# Design review: a minibinder against AroM

The target is protein AroM from Bacillaceae.

Target sequence: MKKVGIITIGQAPRTDLFPEVERFFSHDVTFIQRGVLDDIDQADLARLKPEAHETTLVSKLRDGTSAVMAKEKITPIVQQIISQLNEENIDLIVLACTGAFKPFQSQAPIIYPDYLLNHAAQGLFRNKGVMGVIIPLKDQEESIKQKWSQAGFEAICANCSPYDFSEQALIKAVSLLEQTNVQAIVLDCIGYTKAMKELVSQHTSKPVILSRNIVFQNAAEIV

Starting binder sequence: MSEEKKERILKEIKEMSKYFAYQFNRLEDLYESGEISEETYEEKLSQLLYELDEFIKYVRKQL

Computed backbone of the complex, before any changes:
């Protein structure tokens, strides 16, 4: 039986993720989920909030709410979790976050969703055009535009949180992007669901990319 | 323990109970349909029971 480690930057298990993505995998695969915030109390959570010039990340807590944290502050905790998973004979690690991370030390291979998503877009769209990108928080816009620019795409962002979700807000985000010259719309967070992709697809004729599908379909291909 | 902490822990228990109920039912469905072997069923069940036990230990530390 193959073991796939899932690292969330929030709290594990991700109940919004796992029913949906399990269908991509053979039934002989077992998942081990770990969260950066699994052992952190409320006082320590406040210390992880982003300061000026730090990269904002957002993820889900066990009580259904979300938390905002600095990528730079949680990166050492991610490395620690990777090291622990390697001691458990893990076959593959999936970083369930589309934030841009430098390579971690690991014996097991790691799927980096930001790297994979950008290269998938380059393969899907050989013409370097404009990407519509739906993002959780407005504060993430600058870093996300820079990420897509490094892949050769101009990005136009619209925000709609998957963790404080409103169908009306998502439809509005699509409508704003439809007024532009975007060639495709990307739901750029692991938190966006298949149902949210379906709703976006009902309001555009352009290709719609769900980041969790790209990440977990490719994870299933190589495990 | 404060009323605020008690409310938060109860919300965590409710969400995780839904998750475990779903996962155990899915595992049973896969086994009854013949989609997984008895060996695979037992390994997946053992993993789910371990996760449940770890969650119970976590909750008890909060009380």
């Amino acid at each position: 039986m193959k073991k796939v480690g899932i690292i969330t930057i929030g709290q594990a298990p991700r109940t919004d993720l796992f029913p949906e993505v399990e269908r991509f995998f053979s039934h002989d695969v077992t998942f081990i989920q770990r969260g950066v915030l699994d052992d952190i109390d409320q006082a320590d959570l406040a210390r992880l909030k982003p300061e000026a010039h730090e990269t904002t990340l957002v993820s889900k807590l066990r009580d259904g709410t979300s938390a905002v944290m600095a990528k730079e502050k949680i990166t050492p905790i991610v490395q620690q979790i990777i090291s622990q998973l390697n001691e458990e004979n893990i076959d593959l690690i999936v970083l369930a976050c589309t934030g841009a991370f430098k390579p971690f030390q690991s014996q097991a291979p790691i799927i980096y969703p930001d790297y994979l998503l950008n290269h998938a877009a380059q393969g899907l769209f050989r013409n370097k055009g404009v990407m519509g990108v739906i993002i959780p928080l407005k504060d993430q816009e600058e870093s996300i535009k820079q990420k897509w620019s490094q892949a050769g795409f101009e990005a136009i962002c619209a925000n709609c949180s998957p963790y404080d979700f409103s169908e009306q807000a998502l439809i509005k985000a699509v409508s704003l992007l439809e007024q532009t010259n975007v060639q495709a719309i990307v739901l750029d967070c692991i938190g966006y669901t298949k149902a949210m992709k379906e709703l976006v697809s009902q309001h555009t004729s352009k290709p719609v990319i769900l980041s969790r599908n790209i990440v977990f379909q490719n994870a299933a291909e190589i495990v | 323990m404060s009323e605020e902490k008690k409310e938060r822990i109860l919300k965590e228990i409710k969400e995780m109970s839904k998750y475990f109920a779903y996962q155990f039912n899915r595992l049973e469905d896969l086994y009854e349909s013949g989609e997984i072997s008895e060996e695979t069923y037992e390994e997946k069940l053992s993993q789910l029971l371990y996760e449940l036990d770890e969650f119970i230990k976590y909750v008890r530390k909060q009380l």

All structures and outcomes here are computed predictions, with nothing measured in a laboratory.

## Y19L+T40V+Y58F

Following Y19L+T40V+Y58F, the binder is predicted to bind less tightly than the starting design. Originally, binder Tyr19 rests against target Pro13 and Thr15 and hydrogen-bonds to Gln33, while binder Thr40 meets target Met1 and binder Tyr58 grazes target Arg62. The mutant cannot be placed reliably. Leucine lacks tyrosine's hydrogen-bonding hydroxyl, a possible cause, but the three effects cannot be separated.

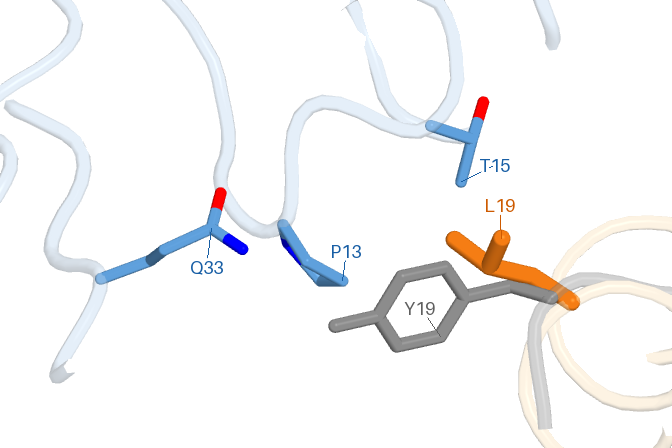
Y19L laid onto the earlier pose, with the old side chain gray, the new one orange, and target Pro13, Thr15 and Gln33 blue. Here and below, any dashes link polar atoms that lie close in one sampled model; a bond that most other predictions lack is treated as absent in the text.

## M16G

Predicted binding with M16G worsens sharply. Met16, in the binder's first helix, lies against target Pro13, and with glycine no dependable pose emerges. Removing the side chain probably costs hydrophobic packing and may also loosen the helix.

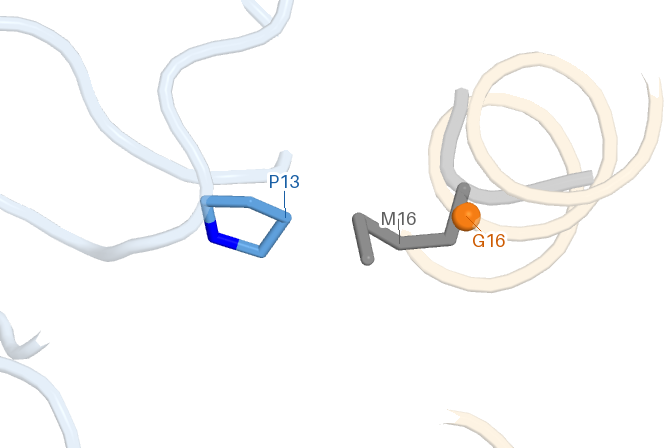
M16G laid onto the earlier pose, beside target Pro13.

## L30Y

The predicted change in binding for L30Y is essentially none. Tyrosine sits against target His27 as binder Leu30 does, so this first-helix site seems to accept either side chain. Elsewhere, binder Tyr19 loses its hydrogen bond to target Gln33. The mutation is not kept.

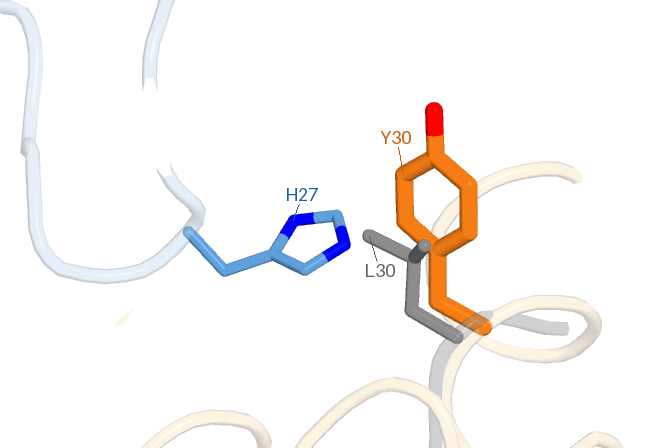
L30Y beside target His27.

## Y22K

Following Y22K, the binder is expected to bind far less tightly. Binder Tyr22, in the first helix, leans on target Pro19, whereas the mutant has no trustworthy placement. Aromatic rings pack well against proline, and a flexible, charged lysine is probably a poor substitute.

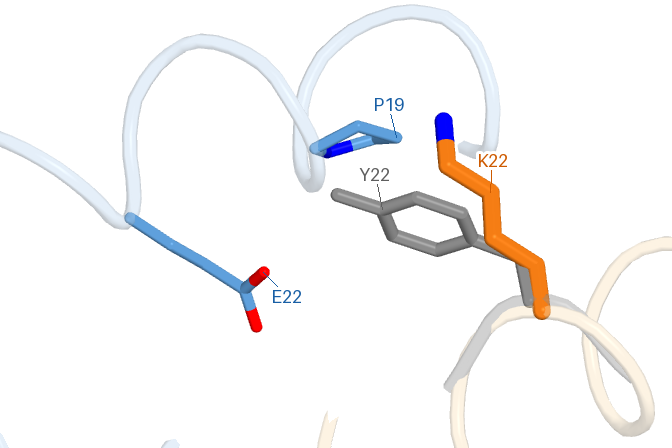
Y22K laid onto the earlier pose, near target Pro19 and Glu22.

## T40Y

Modelled binding with T40Y worsens greatly. Thr40, in the binder's second helix, touches target Met1, and with tyrosine the complex becomes uncertain. The large ring may not fit where threonine does.

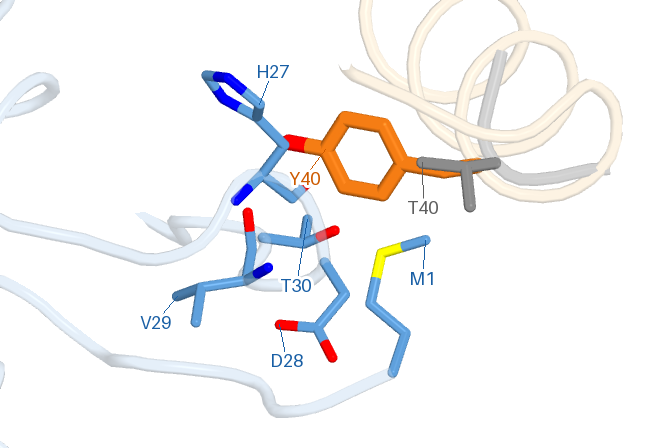
T40Y laid onto the earlier pose, near target Met1 and His27 through Thr30.

## Y22D

The computed effect of Y22D is a large decrease in binding. The binder again gives up the ring that meets target Pro19, and again lacks a reliable pose. Since both charges fare badly here, lost packing is a likelier cause than the sign of the charge.

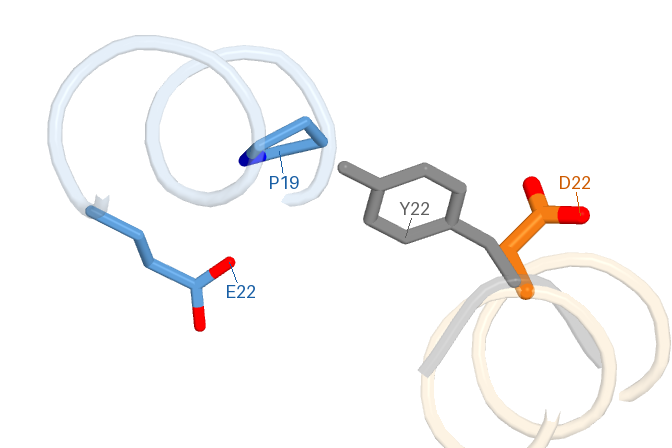
Y22D laid onto the earlier pose, near target Pro19 and Glu22.

## Y19H+E35H+Q47Y

Following Y19H+E35H+Q47Y, the binder is predicted to bind far less tightly. Beforehand, Glu35 in the binder's loop only brushes target His27, and Gln47 in its second helix meets target Thr30. Histidine at binder position 19 may be too short to reach target Gln33, but the mutant's pose is unresolved and no single mutation can be blamed.

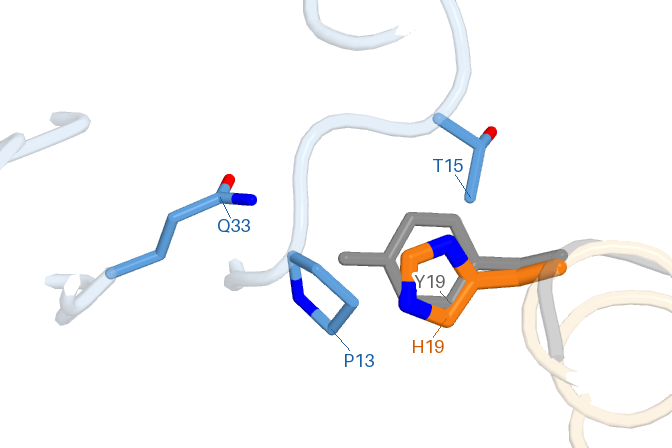
Y19H laid onto the earlier pose, with target Pro13, Thr15 and Gln33.

## E54R

Predicted binding with E54R improves, making this the best design so far. Glu54, in the binder's second helix, has no stable partner, whereas arginine lies against target Arg34 despite their like charges. Binder Glu51 gains a salt bridge to that same Arg34, and binder Met16 and Gln47 gain packing against target Arg62 and Ile32, respectively. Arginines can stack their flat ends, and the nearby glutamate may offset the repulsion.

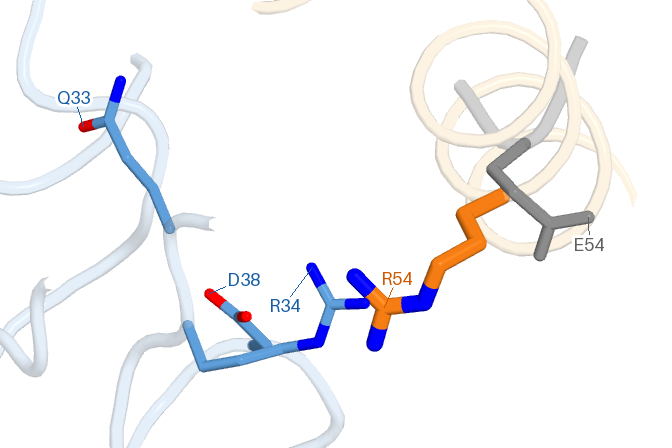
E54R with target Gln33, Arg34 and Asp38.

## M16N

The predicted change for M16N is a decrease in binding relative to the E54R design. Binder Met16 packs against target Pro13 and Arg62, which the shorter, polar asparagine hardly reaches. Binder Arg8 and Lys11 also lose their contacts with target Gln42 and Asp63. New contacts, including a salt bridge from binder Arg54 to target Asp38, apparently do not compensate. As with glycine, the result suggests a need for nonpolar bulk.

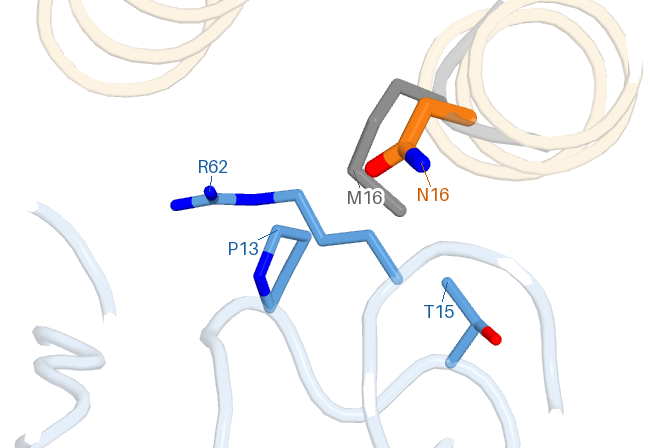
M16N with target Pro13, Thr15 and Arg62.

## E35Y+K44N+R54S

Following E35Y+K44N+R54S, the binder is expected to bind much less tightly. In the best design so far, binder Glu35 hydrogen-bonds to target His27, and binder Lys44 to the backbone of target His27 and Val29. Asparagine probably cannot span that distance, nor serine replace binder Arg54 against target Arg34. The mutant has no credible pose, and each mutation's share is unknown.

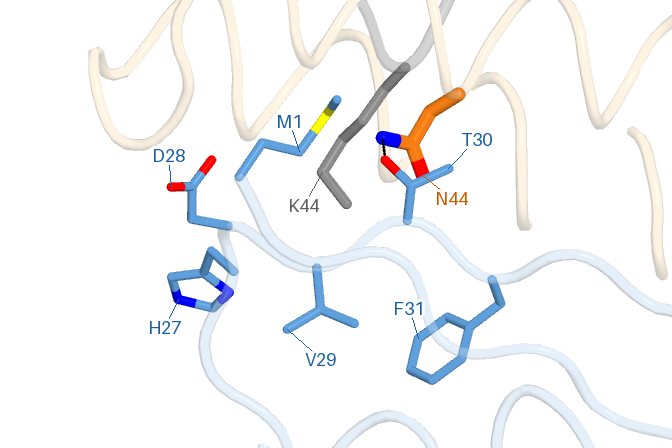
K44N with target Met1 and His27 through Phe31.

## E12R

Computed binding with E12R worsens severely. Glu12, in the binder's first helix, sits against target Arg62 and Asp63, while the mutant cannot be positioned with confidence. A longer, positive side chain may crowd this target loop or repel its arginine.

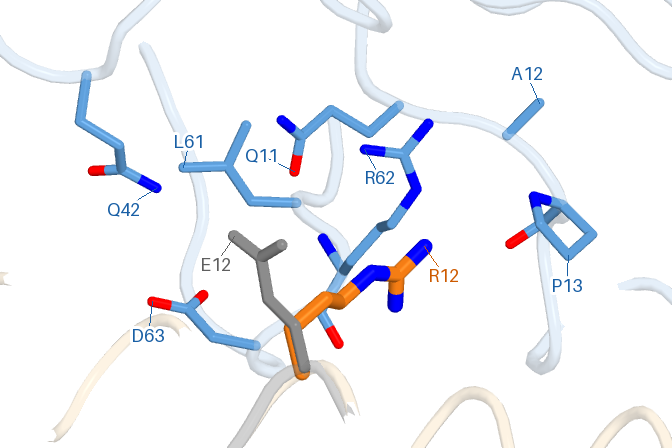
E12R laid onto the earlier pose, near target residues including Arg62 and Asp63.

## Y19V+Q47V+R54E

The modelled effect of Y19V+Q47V+R54E is a large decrease in binding. The binder adopts a different pose, in which its Val19 touches target Pro13, Thr15 and Arg62 without the bond to Gln33. Binder Val47 loses glutamine's contacts with target Thr30 and Ile32, and binder Glu54 lies by target Pro19 instead of Arg34. These losses may together drive the shift.

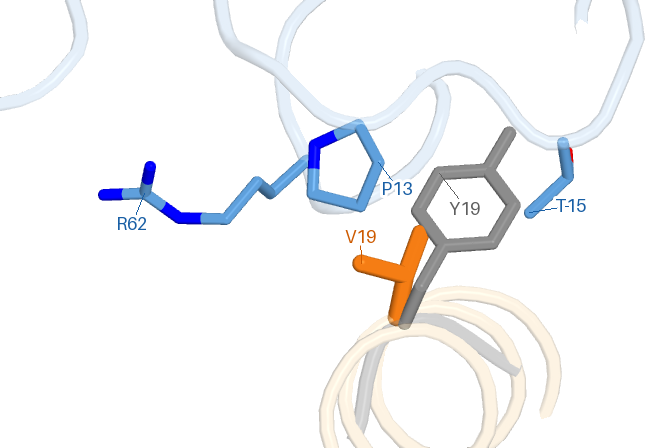
Y19V with the old binder laid onto the new pose, near target Pro13, Thr15 and Arg62.

## Y19L+E51R+R54V

Following Y19L+E51R+R54V, the binder is predicted to hold the target far less tightly. It loses the Tyr19 hydroxyl and both partners of target Arg34, and no convincing pose remains. Turning binder Glu51 into arginine plausibly swaps attraction for repulsion, though that mutation is not tested alone.

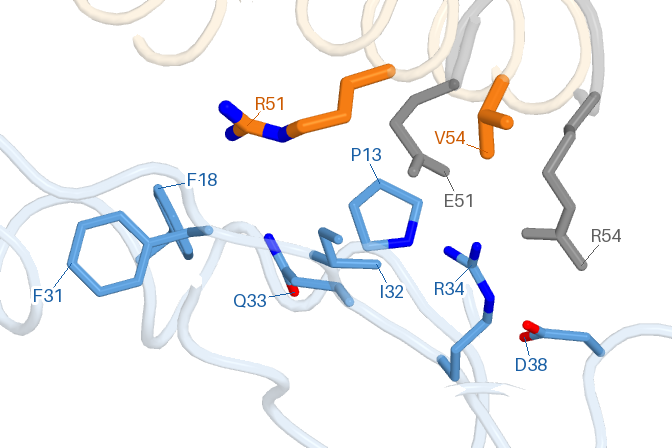
E51R and R54V near target residues including Gln33, Arg34 and Asp38.

## R54Q

Predicted binding with R54Q worsens greatly. Glutamine finds no lasting contact in place of the packing against target Arg34. Binder Glu51 loses its salt bridge to that residue, binder Gln47 leaves target Ile32, and binder Gln23 loses a hydrogen bond to target Glu22. Removing the like charge thus brings no net benefit, and arginine appears to support the wider interface.

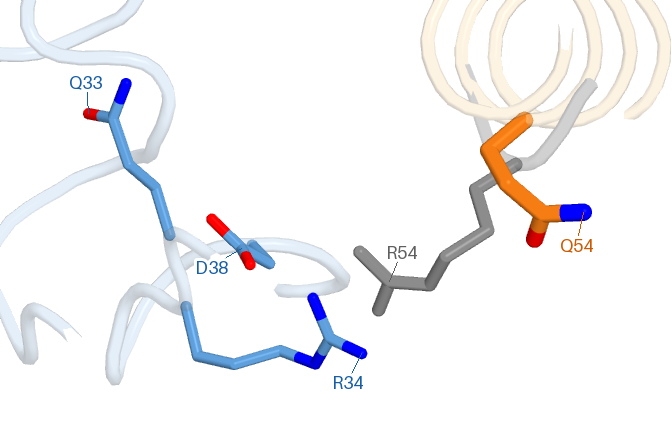
R54Q with target Gln33, Arg34 and Asp38.

## E15I+T40I+Q47R

The computed change for E15I+T40I+Q47R is an increase in binding, and all three mutations join E54R in the best design so far. In the binder's first helix, Glu15 only skims target Arg62, whereas Ile15 rests on target Asp63. Binder Ile40 firms up threonine's by now marginal contacts with target Met1 and Asp28. Binder Arg47 gives up target Thr30, keeps Ile32 and forms a salt bridge with Glu88, although it approaches the positive Arg34. Both packing and charge pairing may contribute, but no mutation can be credited alone.

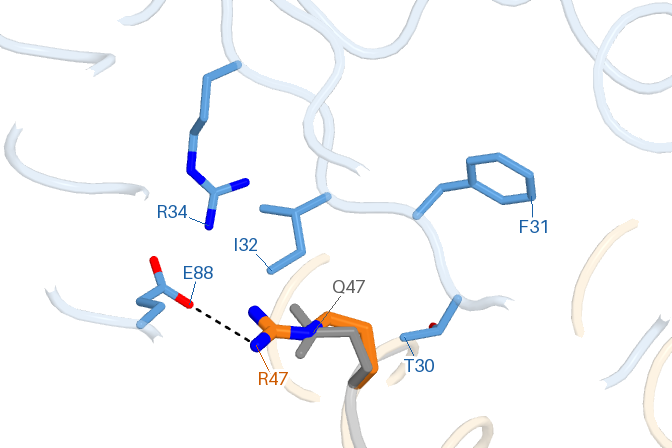
Q47R with target Thr30, Phe31, Ile32, Arg34 and Glu88.

## L49T

Following L49T, the binder is predicted to bind more tightly, and the mutation is carried forward. Neither leucine nor threonine at this second-helix position touches the target consistently, so the contacts do not explain the gain.

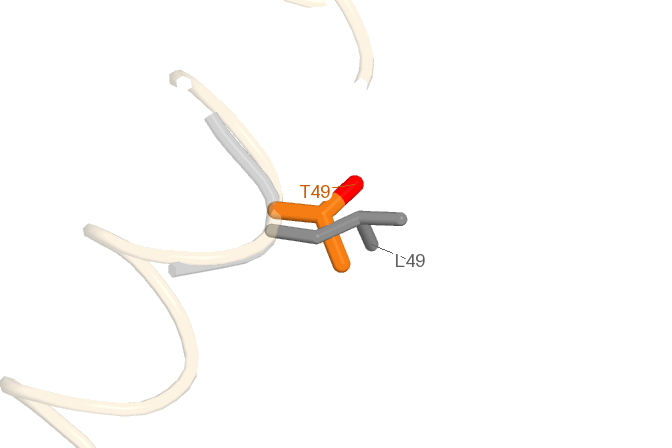
L49T, with no target residue close enough to draw.

## Y19M+E51L+F55L

Modelled binding with Y19M+E51L+F55L worsens sharply. Methionine cannot reproduce binder Tyr19's hydrogen bond to target Gln33, and leucine cannot make binder Glu51's salt bridge to target Arg34. The ring of binder Phe55, which lies against target Arg62, also goes. Any of these losses could matter, and the mutant's placement is too uncertain to say more.

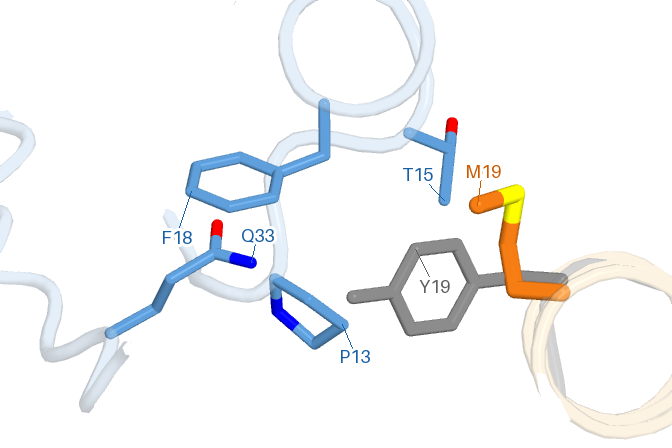
Y19M laid onto the earlier pose, with target Pro13, Thr15, Phe18 and Gln33.

## S33R

The expected change in binding for S33R is negligible, and the mutation is not kept. Neither serine nor arginine at this position in the binder's first helix has a steady target partner, which fits the neutral result.

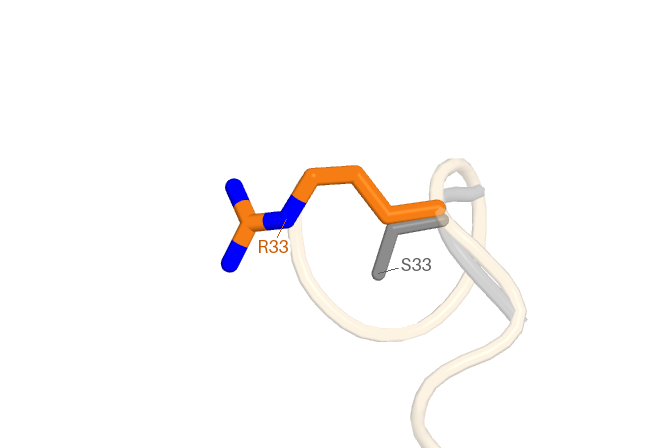
S33R, with no target residue close enough to draw.

## E15I+T40I+Q47R+L49T+E54R

The best design overall carries these five mutations. It is predicted to bind far better than the starting design, with a confidently modelled interface.

Final binder sequence: MSEEKKERILKEIKIMSKYFAYQFNRLEDLYESGEISEEIYEEKLSRLTYELDRFIKYVRKQL

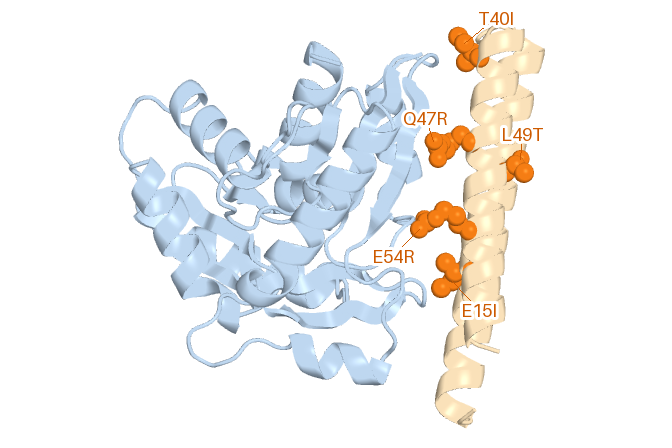
The final complex, with the target pale blue, the binder pale orange and side chains that differ from the start as orange spheres.

## What AroM wants from a binder

On the binder's first helix, the predictions favor a long nonpolar Met16 against target Pro13 and Arg62, and Glu12 beside target Arg62 and Asp63. They also favor Tyr19, which combines ring packing with a hydrogen bond to target Gln33, although it is only ever replaced alongside other mutations. Binder Gln23 and Arg26 supply polar partners for target Glu22.

In the binder's loop and second helix, Glu35 and Lys44 provide hydrogen bonds around target His27. The predictions favor an acidic Glu51 together with Arg54 at target Arg34, with the clearest evidence for the arginine. Binder Ile15, Ile40 and Arg47 are favored as a set, adding nonpolar packing and a salt bridge to target Glu88, while binder Thr49 helps for no evident reason.

The predictions argue against glycine or asparagine at binder position 16, arginine at 12, tyrosine at 40, and glutamine or glutamate at 54. Lysine or aspartate in place of binder Tyr22 is also strongly disfavored in the starting design, even though that ring is not among the final contacts.